The target is an HK97 gp10 family phage protein: MAGGSGRVRVDGLNKAVRALRKSGADMQDMSVLMHAIGMTVVLAARPEAPYLSGALQGTIRAGRGKTKAVVRAGSARVPYAGVEHYGWPAHNIPAHPFLTDALRSQQADIYDQLDRGLMAILAKNGLPD

The starting binder is a nanobody, numbered sequentially along its chain: EVQLVESGGGLVQAGESLRLSCAASGSISDFNGVGWYRQPPGKQREGVAAILRNGDIKYAESVKGRFAISKANAKNTVYLQMNSLRPEDTAVYYCKVLTYLGEYWGQGTQVTVSS

The two are predicted to dock like this:
Amino acid sequence: MAGGSGRVRVDGLNKAVRALRKSGADMQDMSVLMHAIGMTVVLAARPEAPYLSGALQGTIRAGRGKTKAVVRAGSARVPYAGVEHYGWPAHNIPAHPFLTDALRSQQADIYDQLDRGLMAILAKNGLPD
Amino acid sequence: EVQLVESGGGLVQAGESLRLSCAASGSISDFNGVGWYRQPPGKQREGVAAILRNGDIKYAESVKGRFAISKANAKNTVYLQMNSLRPEDTAVYYCKVLTYLGEYWGQGTQVTVSS
């Protein structure tokens, strides 16, 4: 727990992923869209992260998954990201869930990206059976 | 959640016309795509006509020139005008809407075309 990384996954994407795949989205289409969704969260999270030296902000990154949008903070050289995100009550360190807050703040933009992504695939392939 | 109710089916003779309606309910203001599908007796469901939010329309080859899909966004309703009906058009007709949250189907309306 202490000294680990911070992590958030965009929940509720299963139905959208199925719609995209059924509409003919290939692995690259899916990866590009998932990464773009993740980057929306990254950009919102960076100003929310506790400023110590700027190193924490630099570790915030989006994954390259095809069916999941995951955002992480922390690295071997920035091992306190998990403590900042989740807190450590036993050591009087309060939570500052900057990844979770960023995700929550970006829900509308994420839905817009899913909608636009689906339209792009449908324009190419038509409505699936 | 989107609920869909088809109407306008019935029994007609070959050469006649029918107009199907699909009234949508629920909280979704825009659909990514809407379409009509049909299931002939003893066969798999097949696509008939679709219209995308961007205005693109597609028809199955067997219905081109005879069927026309349209929608009235203010009424949240999709239509299928079926002209020059043939016995092979006999099927249960379903509407479907597709959104980024999933697809939604109606319960179907029977169309029977006698010779």

All structures here are computer models of target and binder together, and every outcome is a prediction rather than a measurement.

What does N32D do to binding? The prediction is a large reduction. Asn32, in the binder's CDR1, hydrogen-bonds to the target's Asp115, including its backbone, and rests against Leu118 and Met119. With aspartate, the model finds no reliable docking arrangement. A plausible reason is that the side chain loses its hydrogen-bond donor and brings negative charge up to another acid.

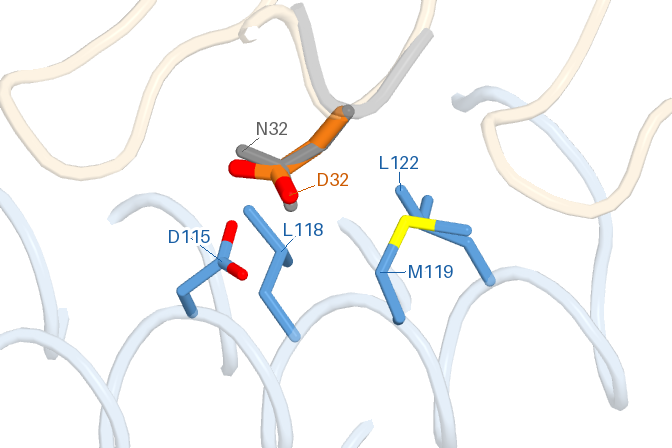
N32D overlaid on the earlier pose near target Asp115, Leu118 and Met119, with the old side chain gray, the new one orange and the target blue. Throughout, dashed lines are the polar contacts of just the one model drawn; only those that persist from model to model count as bonds in the text.

Can we make D30S+Y100I+L101D without worrying about losing binding? Yes, predicted binding improves, and this becomes the best design so far. In CDR3, the binder's Ile100 keeps the tyrosine's backbone hydrogen bond to target Ala16 and its packing against Tyr111 and Leu114, but trades Asp115 for Leu118. That nonpolar neighbor may suit an aliphatic side chain. Binder position 30 makes no lasting contact either way, and Asp101 only grazes the target, so the credit cannot be assigned to one substitution.

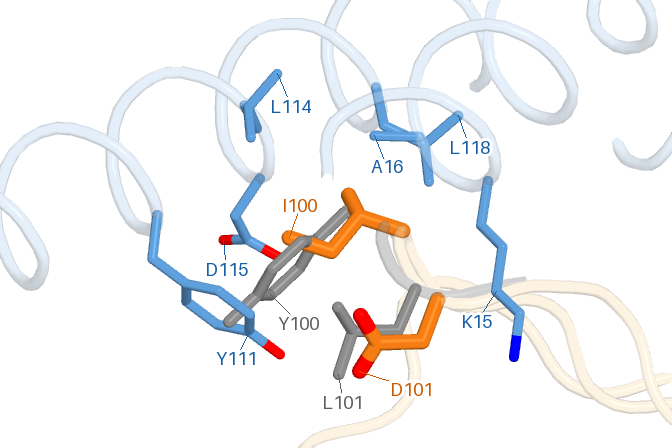
Y100I+L101D with target Lys15, Ala16, Tyr111, Leu114, Asp115 and Leu118.

Is the G33M variant a stronger binder? Yes, it is predicted to be stronger, and we carry it forward. The binder's Gly33 merely brushed target Leu127, whereas methionine lies against Pro128 in the same loop. The flexible, nonpolar side chain probably fills space that glycine left empty. Elsewhere, binder Asp101 gains a hydrogen bond to target Tyr111, while binder Leu98 loses touch with target Leu122.

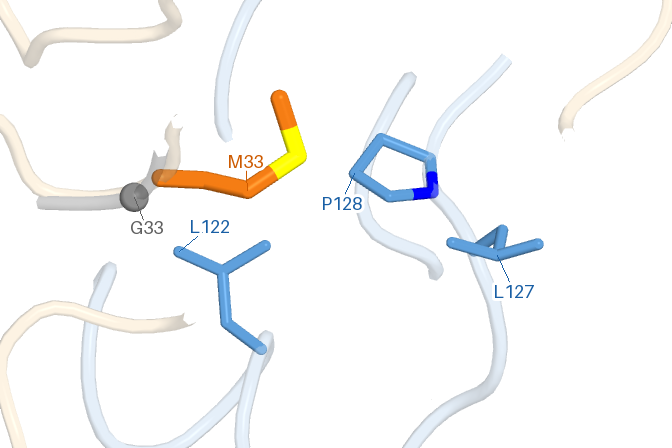
G33M with target Leu122, Leu127 and Pro128.

What is the outcome of N32R+M33L+R53S+L98F? A large reduction in predicted binding. The binder's Arg32 forms a salt bridge with target Asp115, but Ser53 gives up the one that Arg53 made. Binder Leu33 still meets target Pro128, and the bulkier Phe98 extends its contacts to target Lys22 and Leu122. Binder Lys58 also loses a hydrogen bond to the target's backbone. Any of these changes could matter, and added contacts do not guarantee a better design.

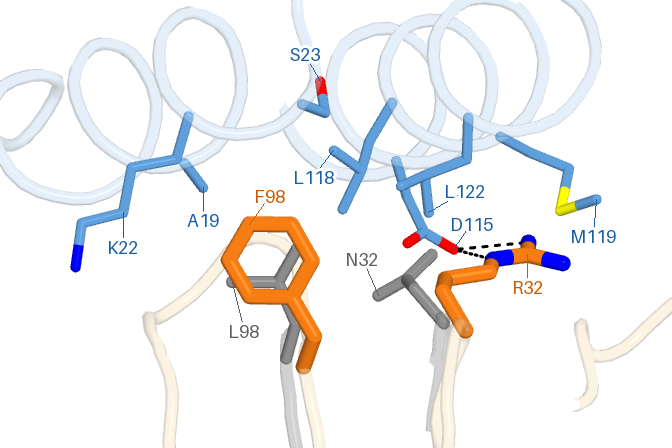
L98F+N32R with target Ala19, Lys22, Asp115, Leu118, Met119 and Leu122.

Is it safe to order N32L+A50R+L52F+K58A? No, binding is expected to drop sharply, and no dependable complex emerges. Leucine cannot make the binder's Asn32 hydrogen bond, and alanine cannot replace Lys58's bonds to the backbone of target Leu122, Ala123 and Asn125. Binder positions 50 and 52 also grow beside target Leu127 and Leu122, so crowding may contribute.

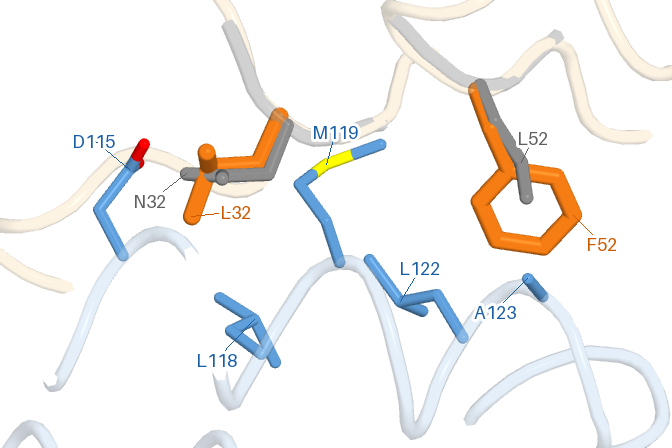
N32L+L52F overlaid on the earlier pose near target Asp115, Leu118, Met119 and Leu122.

Does N32R+D56A+K58G+D101Y bind more strongly? No, it is predicted to be much weaker, with no trustworthy placement on the target. It replaces the binder's Asn32, Lys58 and Asp101, all hydrogen-bonding residues, along with Asp56, which only skims target Ala123. Disturbing several polar anchors at once is a likely cause.

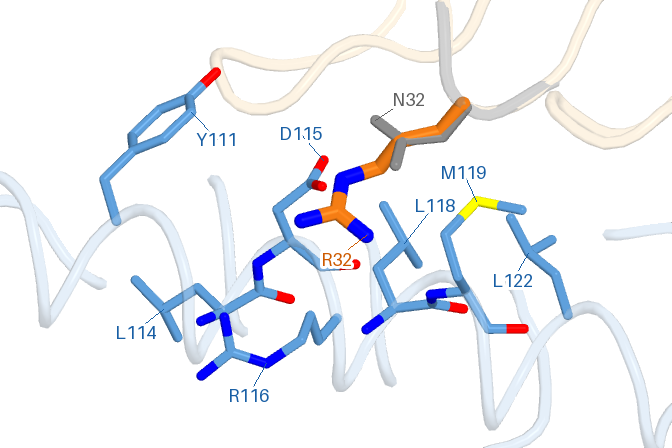
N32R overlaid on the earlier pose near target Asp115, Leu118 and Met119.

What happens with L52P+D101L+G102R? Predicted binding falls steeply, and the docking becomes uncertain. The binder gives up Leu52, which packed against target Leu122, and Asp101, which bonded to target Tyr111. Proline may distort CDR2, and arginine adds positive charge where glycine lay near target Lys15, but these effects cannot be separated.

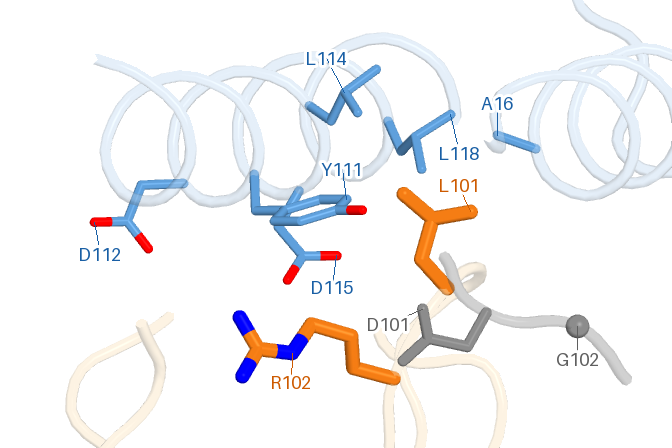
D101L+G102R with target Ala16, Tyr111, Asp112, Leu114, Asp115 and Leu118.

Can we make V34I without losing binding? Yes, binding should hold steady in the model. Neither valine nor isoleucine at this CDR1 position of the binder keeps contact with the target, so the extra carbon appears to matter little. The G33M design remains the best so far.

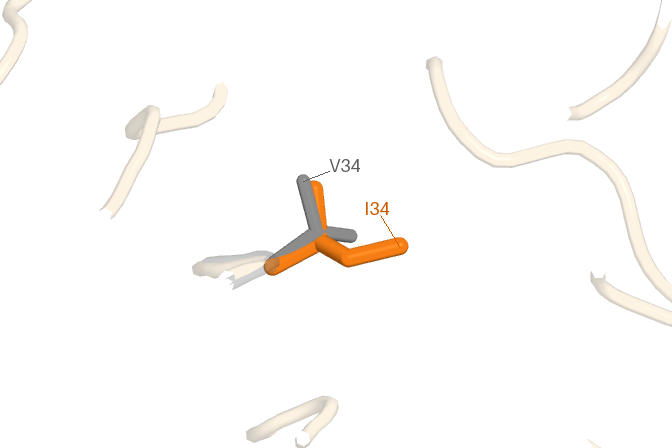
V34I, with no target residue close enough to draw.

Is N32A+L52F+L98V a stronger binder? No, the model rates it far weaker and cannot place it reliably. Alanine removes the binder's Asn32 amide, phenylalanine enlarges the side chain facing target Leu122, and valine shortens the one that reached target Ala19 and Pro128. Nonpolar contacts depend on shape, so either of the last two could compound the loss of the amide.

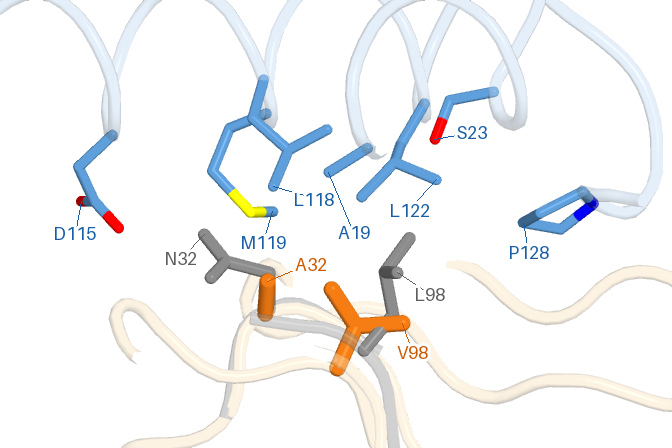
N32A+L98V overlaid on the earlier pose near target Ala19, Asp115, Leu118, Met119 and Pro128.

What does K58A do on its own? It brings a large predicted reduction and leaves no convincing complex. The binder's Lys58, in CDR2, hydrogen-bonds to the backbone of target Leu122, Ala123 and Asn125, where a helix gives way to a loop, and lies along Gly126 and Leu127. Helix ends expose carbonyl oxygens that welcome a positive donor. Alanine has neither the reach nor the charge, which probably explains the loss.

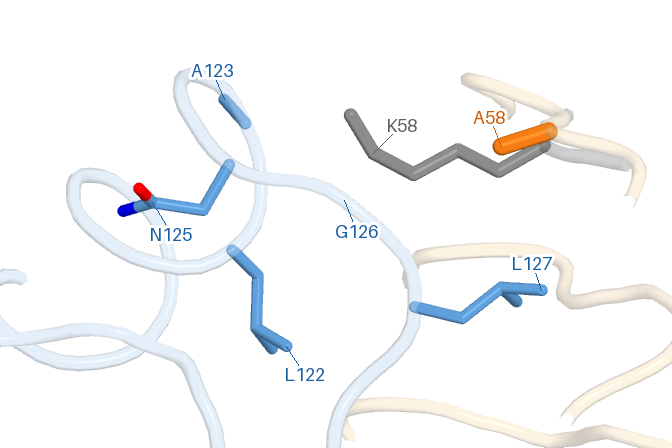
K58A overlaid on the earlier pose near target Leu122, Ala123, Asn125, Gly126 and Leu127.

Could we order G102A without concern? Yes, predicted binding stays about level, though the substitution is not kept. The binder's Gly102 hardly reached target Lys15, and alanine makes no stable contact. Binder Asp101 loses its bond to target Tyr111, and binder Leu98 its contact with target Ala19, suggesting that neither is essential.

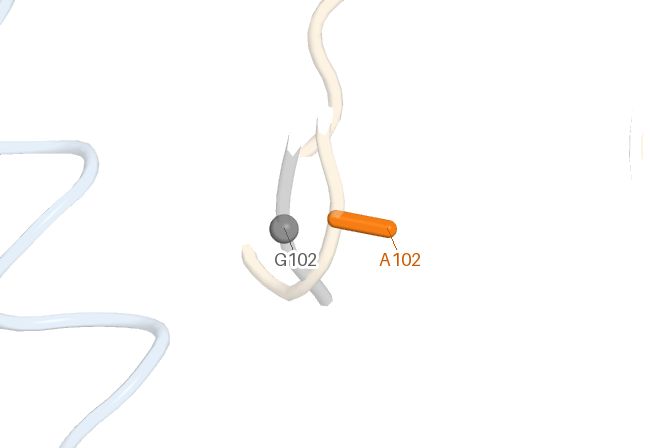
G102A, with no target residue near enough to show.

Does L52F+D56S+I100V+E103R make a stronger binder? No, a much weaker one is predicted, without a reliable binding geometry. The binder's Glu103 formed a salt bridge with target Lys22, and arginine would turn that attraction into repulsion. Yet binder Leu52 and Ile100, both in nonpolar contacts, change too, as does the peripheral Asp56, so the charge reversal is only a suspect.

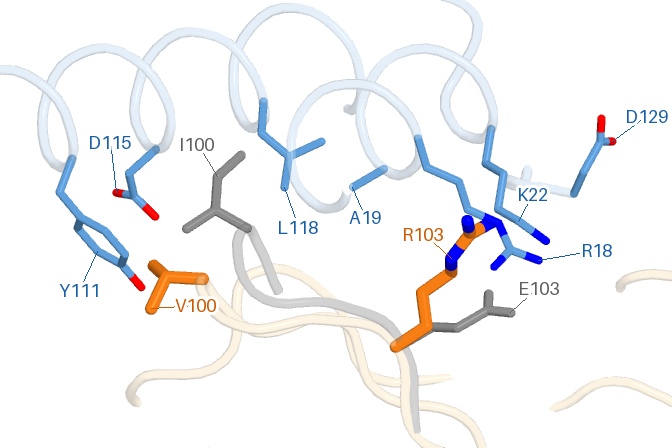
I100V+E103R overlaid on the earlier pose near target Lys22, Tyr111 and Leu118.

How does L52P+R53K+D101N affect binding? The prediction is a large reduction, with no settled pose. In the binder, lysine keeps the charge of Arg53 but lacks the broad guanidinium group that paired with target Asp115, and asparagine neutralizes Asp101. Every candidate replacing binder Leu52 has fared badly, hinting that its fit against target Leu122 matters, although none changes it alone.

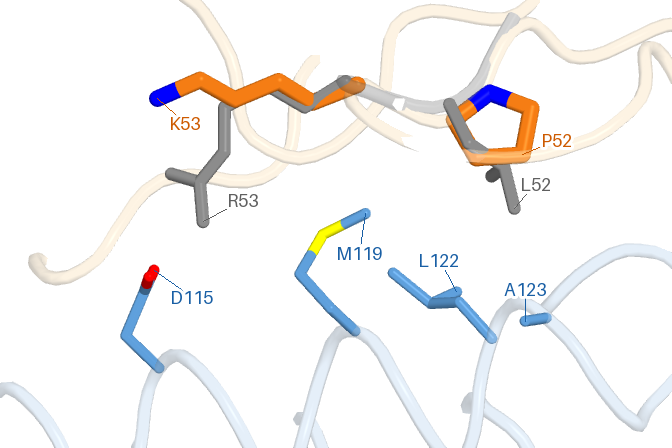
R53K+L52P overlaid on the earlier pose near target Asp115, Met119, Leu122 and Ala123.

Can we make N32K without risking binding? No, predicted binding drops sharply. The binder's Lys32 turns the hydrogen bond with target Asp115 into a salt bridge and still packs against Leu118 and Met119. Nearby contacts shift, with binder Asn54 leaving target Met119 and binder Lys58 losing its bond to target Leu122, but they do not clearly explain so large a loss. Since acidic, basic and nonpolar replacements all accompany declines, the site seems to prefer a compact, neutral amide.

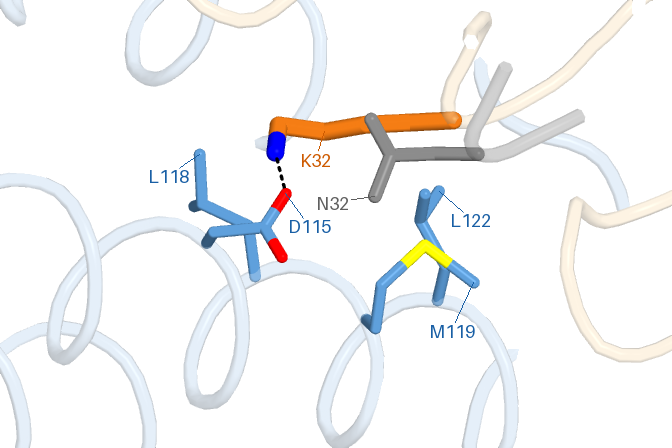
N32K with target Asp115, Leu118, Met119 and Leu122.

Is the R53W+N54R+T99P variant stronger? No, it is computed to be far weaker, and its position on the target is unresolved. Tryptophan cannot form the binder's Arg53 salt bridge with target Asp115, and arginine is much longer than Asn54, which sat against target Met119. Proline at binder position 99, on the fringe of the interface, could also bend CDR3.

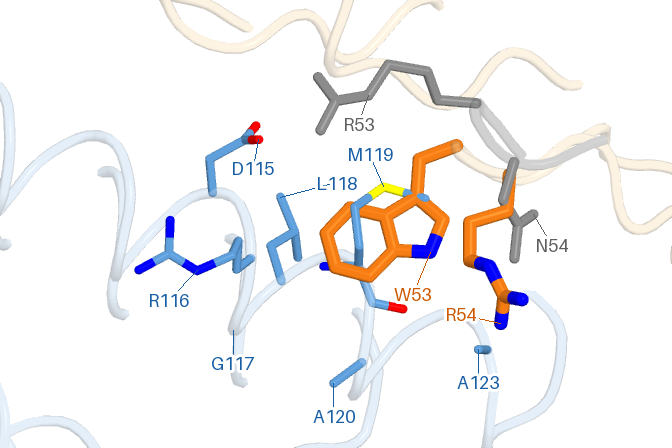
R53W+N54R overlaid on the earlier pose near target Asp115, Leu118 and Met119.

What is the outcome of Y59Q+K96R+I100V+E103D? A predicted improvement, giving a new best design so far. The binder's Arg96 bonds to the backbone of target Pro128 as well as Asp129, though it lies near the like-charged Lys22. Binder Asp103 preserves the salt bridge to that lysine. Binder Val100 keeps the packing against target Tyr111, Leu114 and Leu118, with a backbone hydrogen bond to Ala16, while binder position 59 still only brushes target Leu127. Arginine's wider reach may help, but no substitution is isolated.

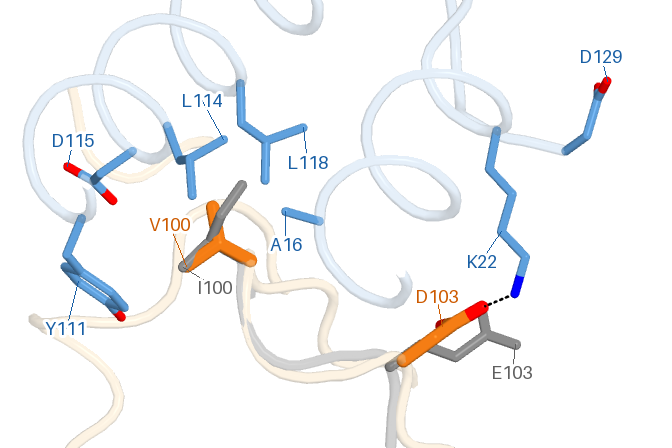
I100V+E103D with target Ala16, Lys22, Tyr111, Leu114 and Leu118.

The best design overall carries D30S+G33M+Y59Q+K96R+I100V+L101D+E103D, and is predicted to bind far better than the start, with a confidently modeled interface: EVQLVESGGGLVQAGESLRLSCAASGSISSFNMVGWYRQPPGKQREGVAAILRNGDIKQAESVKGRFAISKANAKNTVYLQMNSLRPEDTAVYYCRVLTVDGDYWGQGTQVTVSS

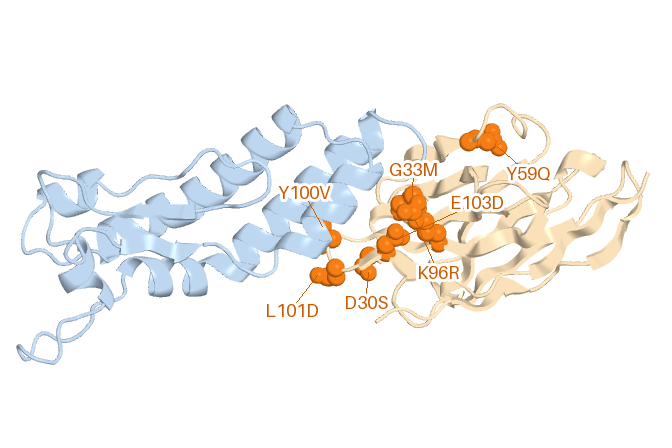
The final complex, with the target pale blue, the binder pale orange and side chains that differ from the start as orange spheres.

So what does this target want? The clearest evidence, from single substitutions, favors binder Asn32 facing target Asp115, Lys58 bonding to the backbone around target Ala123 and Asn125, and Met33 covering target Pro128.

With less certainty, the predictions favor leucines at binder positions 52 and 98 against the target's nonpolar surface, and a branched aliphatic residue at 100 among target Tyr111, Leu114 and Leu118. They also favor binder Arg53 paired with target Asp115, an acid at 103 opposite target Lys22, and a basic donor at 96 for the backbone of the target's terminal loop.

They argue against a charge at binder position 32, even one that makes a salt bridge, and against shortening Lys58. Proline or phenylalanine at 52 and arginine at 103 appear only in combinations that fare poorly, so they too call for caution.